The target is a DUF3806 domain-containing protein from Actinokineospora, and the sequence used here may cover just one domain of it. The site spans helices and loops, mixing greasy side chains with acidic ones.

Target sequence: MSEGEWEWVLGNLGVLGDLGVDVGDGGWLGEFYDAQLDEWGVGGENVGLDPNPTINLIGLGLGEHLVRRCGLRWVVVEDGQGAEIAVYGEVGDVLIYPTNVVAKRWVVRERGFLPGFVDDVVRRVDGIRGTAK

Starting antibody Fv: VH: QVQLQQPGAELVKPGASVKLSCKASGYTFTIRLLNWVKQRPGQGLEWIGNIAAQLYIRNYNEKFKRKATLTVDTSSSTAYMQLSSLTSDDSAVYYCVRLSNSPYLEDYWGQGTLVTVSA VL: DIVMTQAAPSVSVTPGESVSISCRSSKSLLNSNGKTNLYWFLQRPGQSPQLLIYRADNRFSGVPDRFSGSGSGTAFTLRISRVEAEDVGVYYCLQARVFKMTFGAGTKLELK

The predicted pose of the binder on its target:
């Protein structure tokens, strides 16, 4: 990853830390996602505003959680359309784009998804490691 | 070097509103949280809330939700706190503060604005 | 919300001696990486608060080694050995475990 890409990741993780959002605890991150989603819902303070910086903040938090919990690592995946930050695990060739994961759920306003998503990734990675021996 | 510049004093009447400014220098302002803290004379520190401009994140201490409104003008790197319906209990020094959880990043405190609510 | 309690509003100490200042939280400040999000600040008379101790037991850059923090979970102590006149002021603990930060009420250090 380039210096600028690292600065973007670390800057957002720093903001989460400053907010007291513990990225090592998927429950806290999930509660933060739900609270922010509500701010763009009916009666919320942020209706009509661009949610993408907030989506990216939460997505980078999710990525770091997966790095710590599943042993994944930050990578940049480059194709003909550009570069995108992801988390990758060699065991099972696991590749997750955590900002896209959050964006997809945000667009359909799926509250409460984050702890279950993390659990599913953990079970998939653990299952792959158990079968790969 | 990061600096948080605040005007020294504001004299206001009961029932009025005041808008306190905090001009930041030092880049990354739009992605970093800025906190506001109240200290009445001879009293302890109270956290009012924080704001992350680019994220539209505004968090308030419940005690201050109906008293304070936090905003940011990103073009001038200036944060604002508006205090409404002023009473003598609002007479205090108000600090803008950037705190960090990193061991390698420093905290920065503005010098504070003394608000005096007087008839 | 997490309530921070500094039970002693003031302590008095003879210069050159040691003092301890206590802080308690209503909930554990331990995060999942094993770090404790508790901070100690000193406000000297007429000055803005300054950071002394971060994450319970780490001295901030430039802070003399006679300041030390200890504790975990919900009970924390700031110890000041060989107290000097420049140490006079109010000491605050702060929690940052949740997005709402809260301060203790402060403990004033006075010289006898």
């Amino acid at each position: 990853m380039s210096e600028g890409e690292w600065e973007w990741v670390l800057g957002n993780l720093g903001v989460l830390g400053d907010l007291g959002v513990d990225v090592g605890d998927g429950g806290w991150l999930g509660e933060f996602y739900d609270a922010q989603l509500d701010e763009w819902g009916v009666g919320g303070e942020n209706v009509g505003l661009d949610p993408n910086p907030t989506i990216n903040l939460i997505g980078l938090g999710l990525g770091e959680h997966l790095v710590r919990r599943c042993g994944l690592r930050w990578v940049v995946v480059e194709d003909g359309q550009g570069a995108e930050i992801a988390v990758y695990g060699e065991v099972g060739d696991v590749l997750i784009y955590p900002t896209n994961v959050v964006a997809k759920r945000w667009v359909v306003r799926e509250r409460g998804f984050l702890p279950g998503f993390v659990d599913d990734v953990v079970r998939r990675v653990d299952g792959i490691r158990g079968t790969a021996k | 070097q990061v600096q948080l510049q605040q005007p020294g004093a504001e004299l206001v009447k009961p029932g009025a509103s005041v808008k306190l400014s905090c001009k930041a220098s030092g880049y990354t302002f739009t992605i970093r949280l800025l906190n506001w803290v109240k200290q009445r004379p001879g009293q302890g520190l109270e956290w009012i809330g924080n704001i992350a401009a680019q994220l539209y994140i505004r968090n308030y201490n419940e005690k201050f939700k109906r008293k304070a409104t936090l905003t940011v003008d990103t073009s001038s790197s200036t944060a604002y706190m508006q205090l409404s319906s002023l009473t003598s209990d609002d007479s205090a020094v108000y600090y803008c503060v950037r705190l960090s959880n990193s061991p390698y990043l420093e905290d920065y405190w503005g010098q504070g604005t003394l608000v005096t609510v007087s008839a | 919300d997490i309530v921070m309690t500094q039970a002693a509003p003031s302590v008095s100490v003879t210069p050159g001696e040691s003092v301890s200042i206590s802080c308690r939280s209503s909930k554990s400040l331990l995060n999942s990486n094993g770090k404790t999000n508790l901070y100690w600040f000193l406000q000297r008379p007429g000055q803005s608060p300054q950071l002394l101790i971060y994450r319970a037991d780490n001295r901030f850059s430039g802070v003399p080694d006679r300041f030390s923090g200890s504790g975990s979970g919900t009970a924390f102590t700031l110890r000041i050995s060989r107290v000097e006149a420049e140490d006079v002021g109010v000491y605050y603990c702060l929690q940052a475990r949740v997005f709402k930060m809260t301060f203790g009420a402060g403990t004033k250090l006075e010289l006898k």

Antibody residues are marked HC (heavy chain) or LC (light chain) and numbered sequentially along each chain; unmarked residues belong to the target. All structures and binding changes were computed, and none was confirmed by measurement. Each trial was compared with the baseline, the best design up to that point.

## Trial 1: Three loops

HC I57E with LC S32P/F99Y reduced predicted binding, and no reliable pose emerged. HC Ile57 and LC Phe99 had rested against Leu19, while LC Ser32 hydrogen-bonded to Asp22. Glutamate is a poor partner for leucine, and proline has neither a hydroxyl nor a backbone NH to donate, so several causes are plausible.

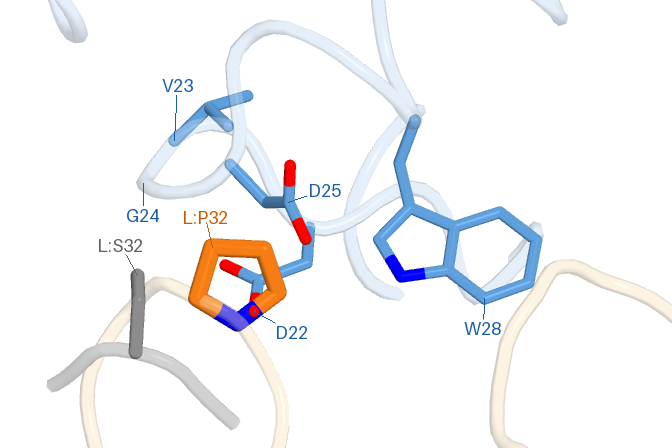
LC S32P near Asp22 and Gly24, overlaid on the baseline pose, with the old side chain gray, the new one orange and target residues blue. These views use one predicted model apiece and draw its polar contacts as dashes; some don't hold up in repeat predictions, and the text doesn't count them.

## Trial 2: LC position 33

LC N33D improved predicted binding and entered the baseline. Neither asparagine nor aspartate made a consistent target contact from this CDR-L1 position, so the contacts leave the gain unexplained.

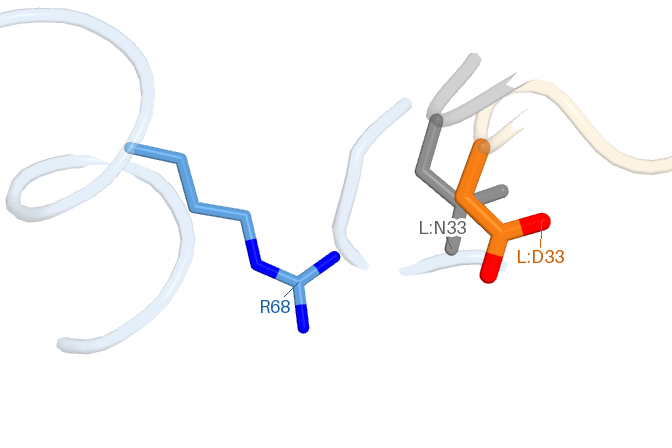
LC N33D with the target's Arg68.

## Trial 3: CDR-H2 and CDR-L1

The predicted effect of HC Y56R with LC S32T was strongly negative, with no dependable pose. HC Tyr56 had lain against Trp40, Asn46 and Leu49, a largely nonpolar surface that probably suits a ring better than a charge. Threonine's extra methyl might also have disturbed the LC Ser32 bonds to Asp22.

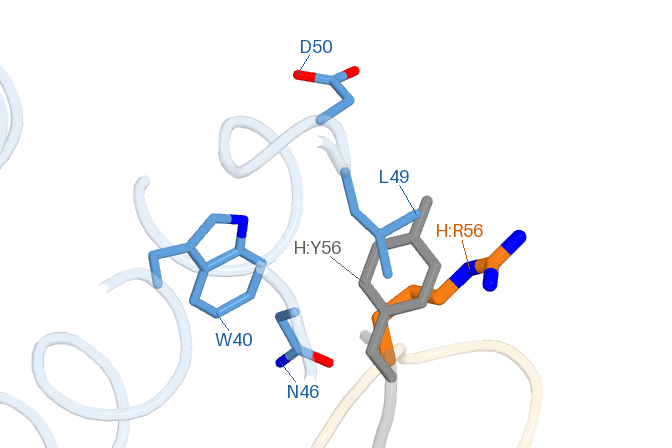
HC Y56R beside Trp40, Asn46, Leu49 and Asp50.

## Trial 4: HC positions 55 and 57

With HC L55F/I57V, predicted binding improved, and both mutations were kept. HC Phe55 retained leucine's contacts with Pro53 and Leu57, reached Asn12 and Val15, and made a backbone hydrogen bond to Thr54. HC Val57 held onto Leu19 and added Phe32, while HC Arg58 gained a salt bridge to Glu45. The pair seems to have fitted this hydrophobic surface more fully.

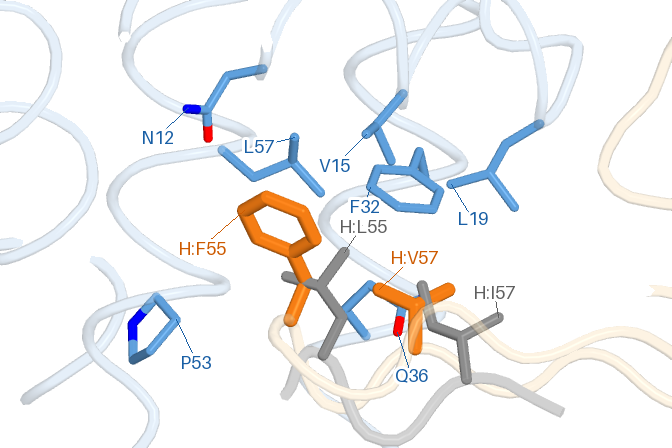
HC L55F/I57V among Val15, Leu19, Phe32, Pro53 and Leu57.

## Trial 5: CDR-H2 and CDR-L3

HC R58T with LC A96R/V98T was predicted to be helpful and became the baseline. HC position 58 gave up its bonds to Glu45 and Asn46, LC position 96 still only grazed Gly20, and LC position 98 stayed against Trp28. Elsewhere, LC Arg97 gained a salt bridge to Asp25 and HC Asn101 bonded to the Gly17 backbone, though HC Phe55 left Pro53. The benefit may have been indirect.

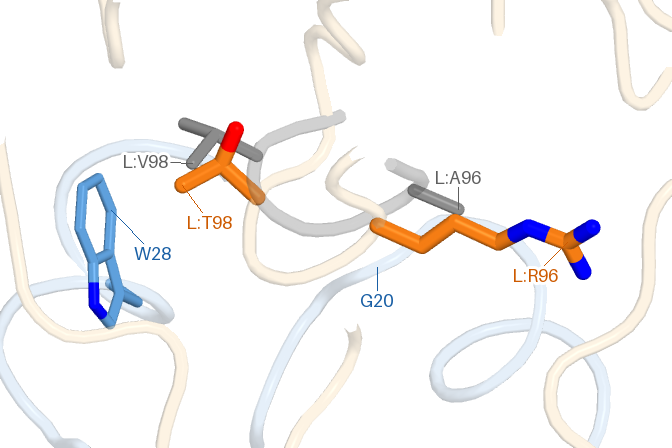
LC A96R/V98T with Gly20 and Trp28.

## Trial 6: HC positions 33 and 99

Predicted binding fell with HC L33R/L99F. In CDR-H1, HC Arg33 formed a salt bridge to Asp18 but lost leucine's contact with Leu19, and HC Phe99 found no lasting partner. Despite some new packing elsewhere, the charge pair may not have repaid the lost hydrophobic contact.

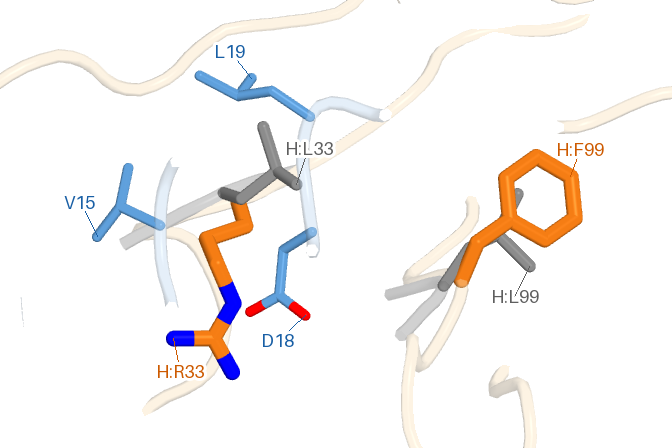
HC L33R/L99F near Val15, Asp18 and Leu19.

## Trial 7: CDR-H3, CDR-L1 and CDR-L3

HC L99N with LC K27R/R97K had a negative predicted effect. LC Arg97 had bridged both Asp22 and Asp25, whereas lysine bridged only Asp22, perhaps because it lacks arginine's broad charged head. Both new LC side chains leaned on Trp28, and HC position 99 still just brushed Asp18.

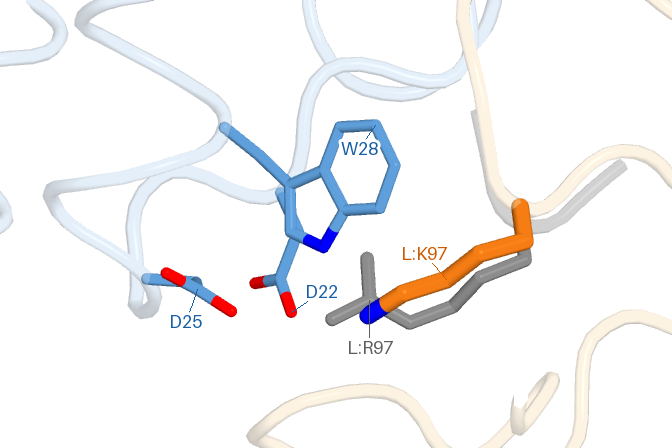
LC R97K with Asp22, Asp25 and Trp28.

## Trial 8: CDR-H2 and CDR-H3

HC V57Y/T58E/N101T sharply reduced predicted binding and left the pose uncertain. Tyrosine may have been too bulky for valine's place among Leu19, Phe32 and Gln36, and glutamate put a like charge near Glu45. The HC Asn101 side chain, which had bonded to Gly17, was replaced too.

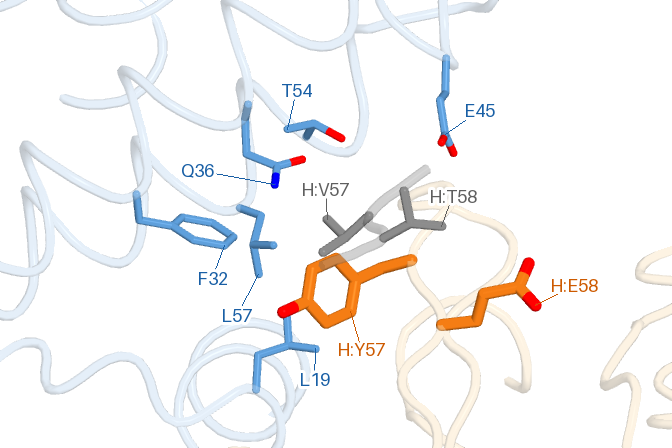
HC V57Y/T58E near Leu19, Phe32, Gln36 and Glu45.

## Trial 9: HC positions 100 and 101

HC S100Q/N101D left predicted binding essentially unchanged and was not adopted. The side-chain hydrogen bonds to Asp18 and Gly17 disappeared, although the backbone bond from HC position 101 to Asp18 survived. HC Arg32 picked up Gly14, Val15 and a salt bridge to Asp18, which may have compensated.

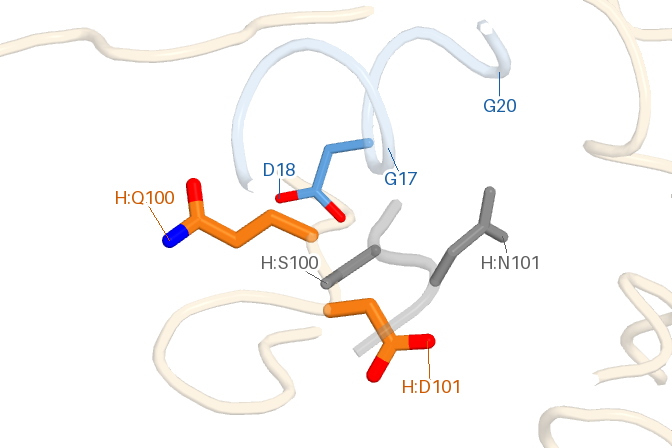
HC S100Q/N101D beside Gly17, Asp18 and Gly20.

## Trial 10: The light chain

LC S32Q/F99L/M101Y was predicted to be very harmful, and the complex could not be modelled with confidence. LC Phe99 had nestled among Val21, Glu31, Phe32 and Ala35, a space leucine might underfill. Glutamine could also have been too long for the LC Ser32 bonds to Asp22. LC Met101 had scarcely reached Asp18.

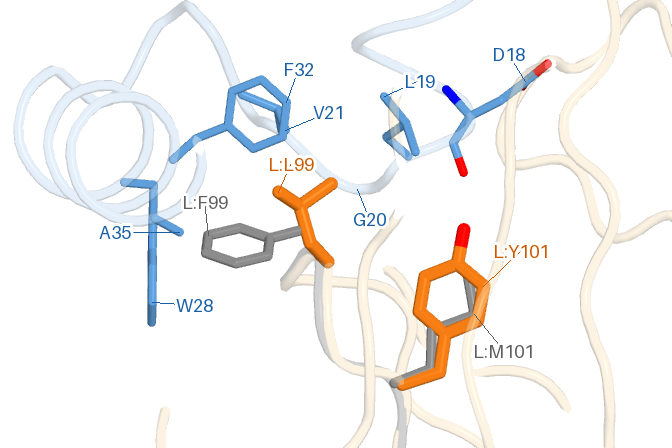
LC F99L/M101Y overlaid on the baseline pose, near Asp18, Val21, Phe32 and Ala35.

## Trial 11: CDR-H2, CDR-H3 and CDR-L1

Predicted binding dropped steeply for HC F55Y/N101T with LC S32K, and no convincing pose remained. Tyrosine added a hydroxyl to the ring that had sat against Val15 and Leu57, while the other mutations replaced hydrogen-bond partners of Gly17 and Asp22. Their individual effects cannot be separated.

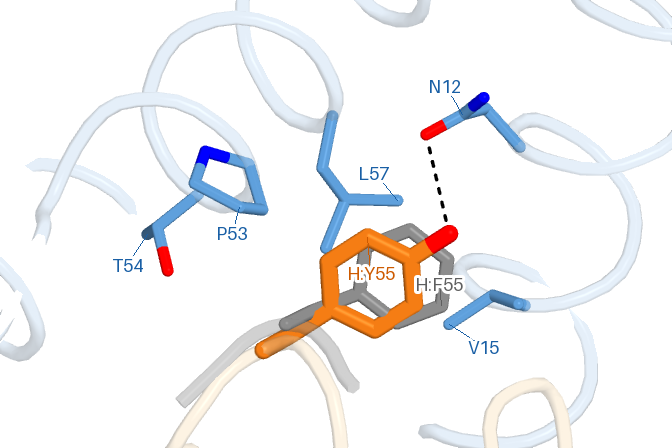
HC F55Y among Asn12, Val15, Pro53, Thr54 and Leu57.

## Trial 12: HC positions 33 and 101

HC L33K/N101H had a large negative predicted effect. Like arginine before it, HC Lys33 kept Asp18 but lost Leu19. HC His101 bonded to the Gly20 backbone in place of Gly17 and Asp18, and HC Ser100 lost its bond to Asp18 as well, suggesting a disturbed grip on this stretch.

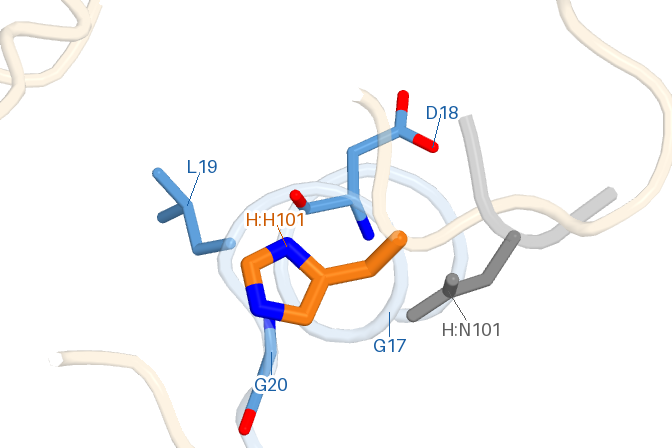
HC N101H along Gly17, Asp18, Leu19 and Gly20.

## Trial 13: LC position 27

LC K27N was predicted to be harmless but no improvement, so the baseline stood. Lysine had only skimmed Trp28 and asparagine made no regular contact, as fits a peripheral position.

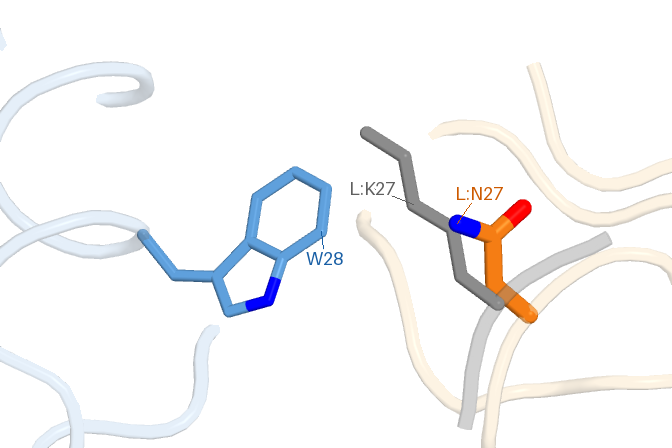
LC K27N with Trp28.

## Trial 14: HC position 56

Predicted binding was about the same with HC Y56F, and tyrosine stayed. Phenylalanine preserved the packing against Trp40, Leu49 and Pro53 and the backbone bond to Asn46, so the hydroxyl appears dispensable.

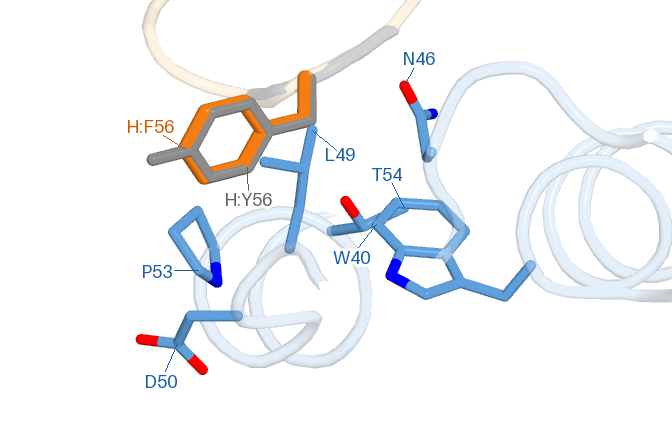
HC Y56F beside Trp40, Asn46, Leu49 and Pro53.

## Trial 15: HC positions 99 and 100

HC L99I/S100K had a positive predicted effect and was carried forward. HC Ile99 remained at the fringe of Asp18, while HC Lys100 packed against it in place of serine's hydrogen bond. A positive charge beside this acid may have helped, but no salt bridge was modelled and neither mutation was tested alone.

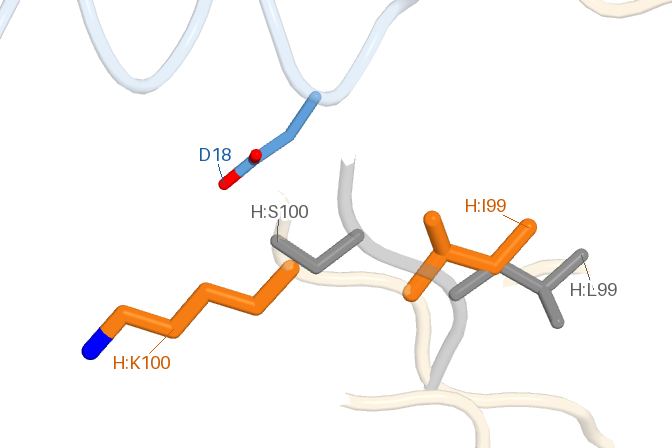
HC L99I/S100K with Asp18.

## What the target wants

The best design combined HC L55F/I57V/R58T/L99I/S100K with LC N33D/A96R/V98T. Its pose was confident and its predicted binding far better than at the start.

Final design: VH: QVQLQQPGAELVKPGASVKLSCKASGYTFTIRLLNWVKQRPGQGLEWIGNIAAQFYVTNYNEKFKRKATLTVDTSSSTAYMQLSSLTSDDSAVYYCVRIKNSPYLEDYWGQGTLVTVSA VL: DIVMTQAAPSVSVTPGESVSISCRSSKSLLNSDGKTNLYWFLQRPGQSPQLLIYRADNRFSGVPDRFSGSGSGTAFTLRISRVEAEDVGVYYCLQRRTFKMTFGAGTKLELK

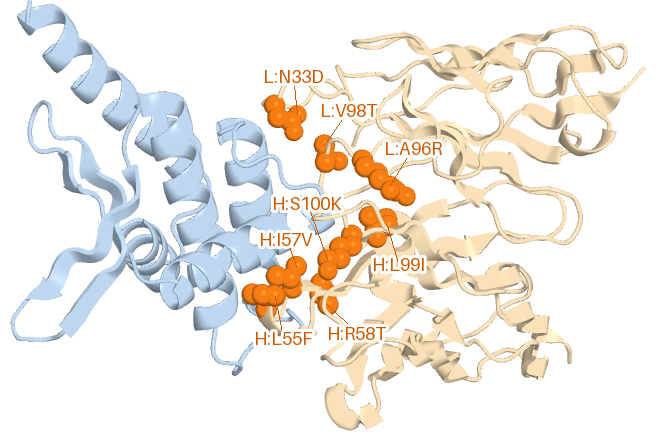
The final complex, with the target pale blue, the antibody pale orange and mutated side chains as orange spheres.

The predictions favor a hydrophobic core: HC Leu33 and a compact HC Val57 on Leu19, HC Phe55 against Val15 and Leu57, either tyrosine or phenylalanine at HC position 56 against Trp40, and LC Phe99 among Val21, Phe32 and Ala35. Around it, they favor a small hydrogen-bonding LC Ser32 at Asp22, LC Arg97 spanning Asp22 and Asp25, and HC Asn101 and Lys100 along Gly17 and Asp18. LC Asp33 helped without a steady contact.

They disfavor charged side chains at HC positions 33, 56 and 57, extra bulk at HC position 57, threonine or histidine at HC position 101, and replacing LC Ser32, Arg97 or Phe99. These warnings all come from combined mutations, so each is tentative. Acidic as the site is, the models suggest keeping hydrophobic packing rather than trading it for a salt bridge.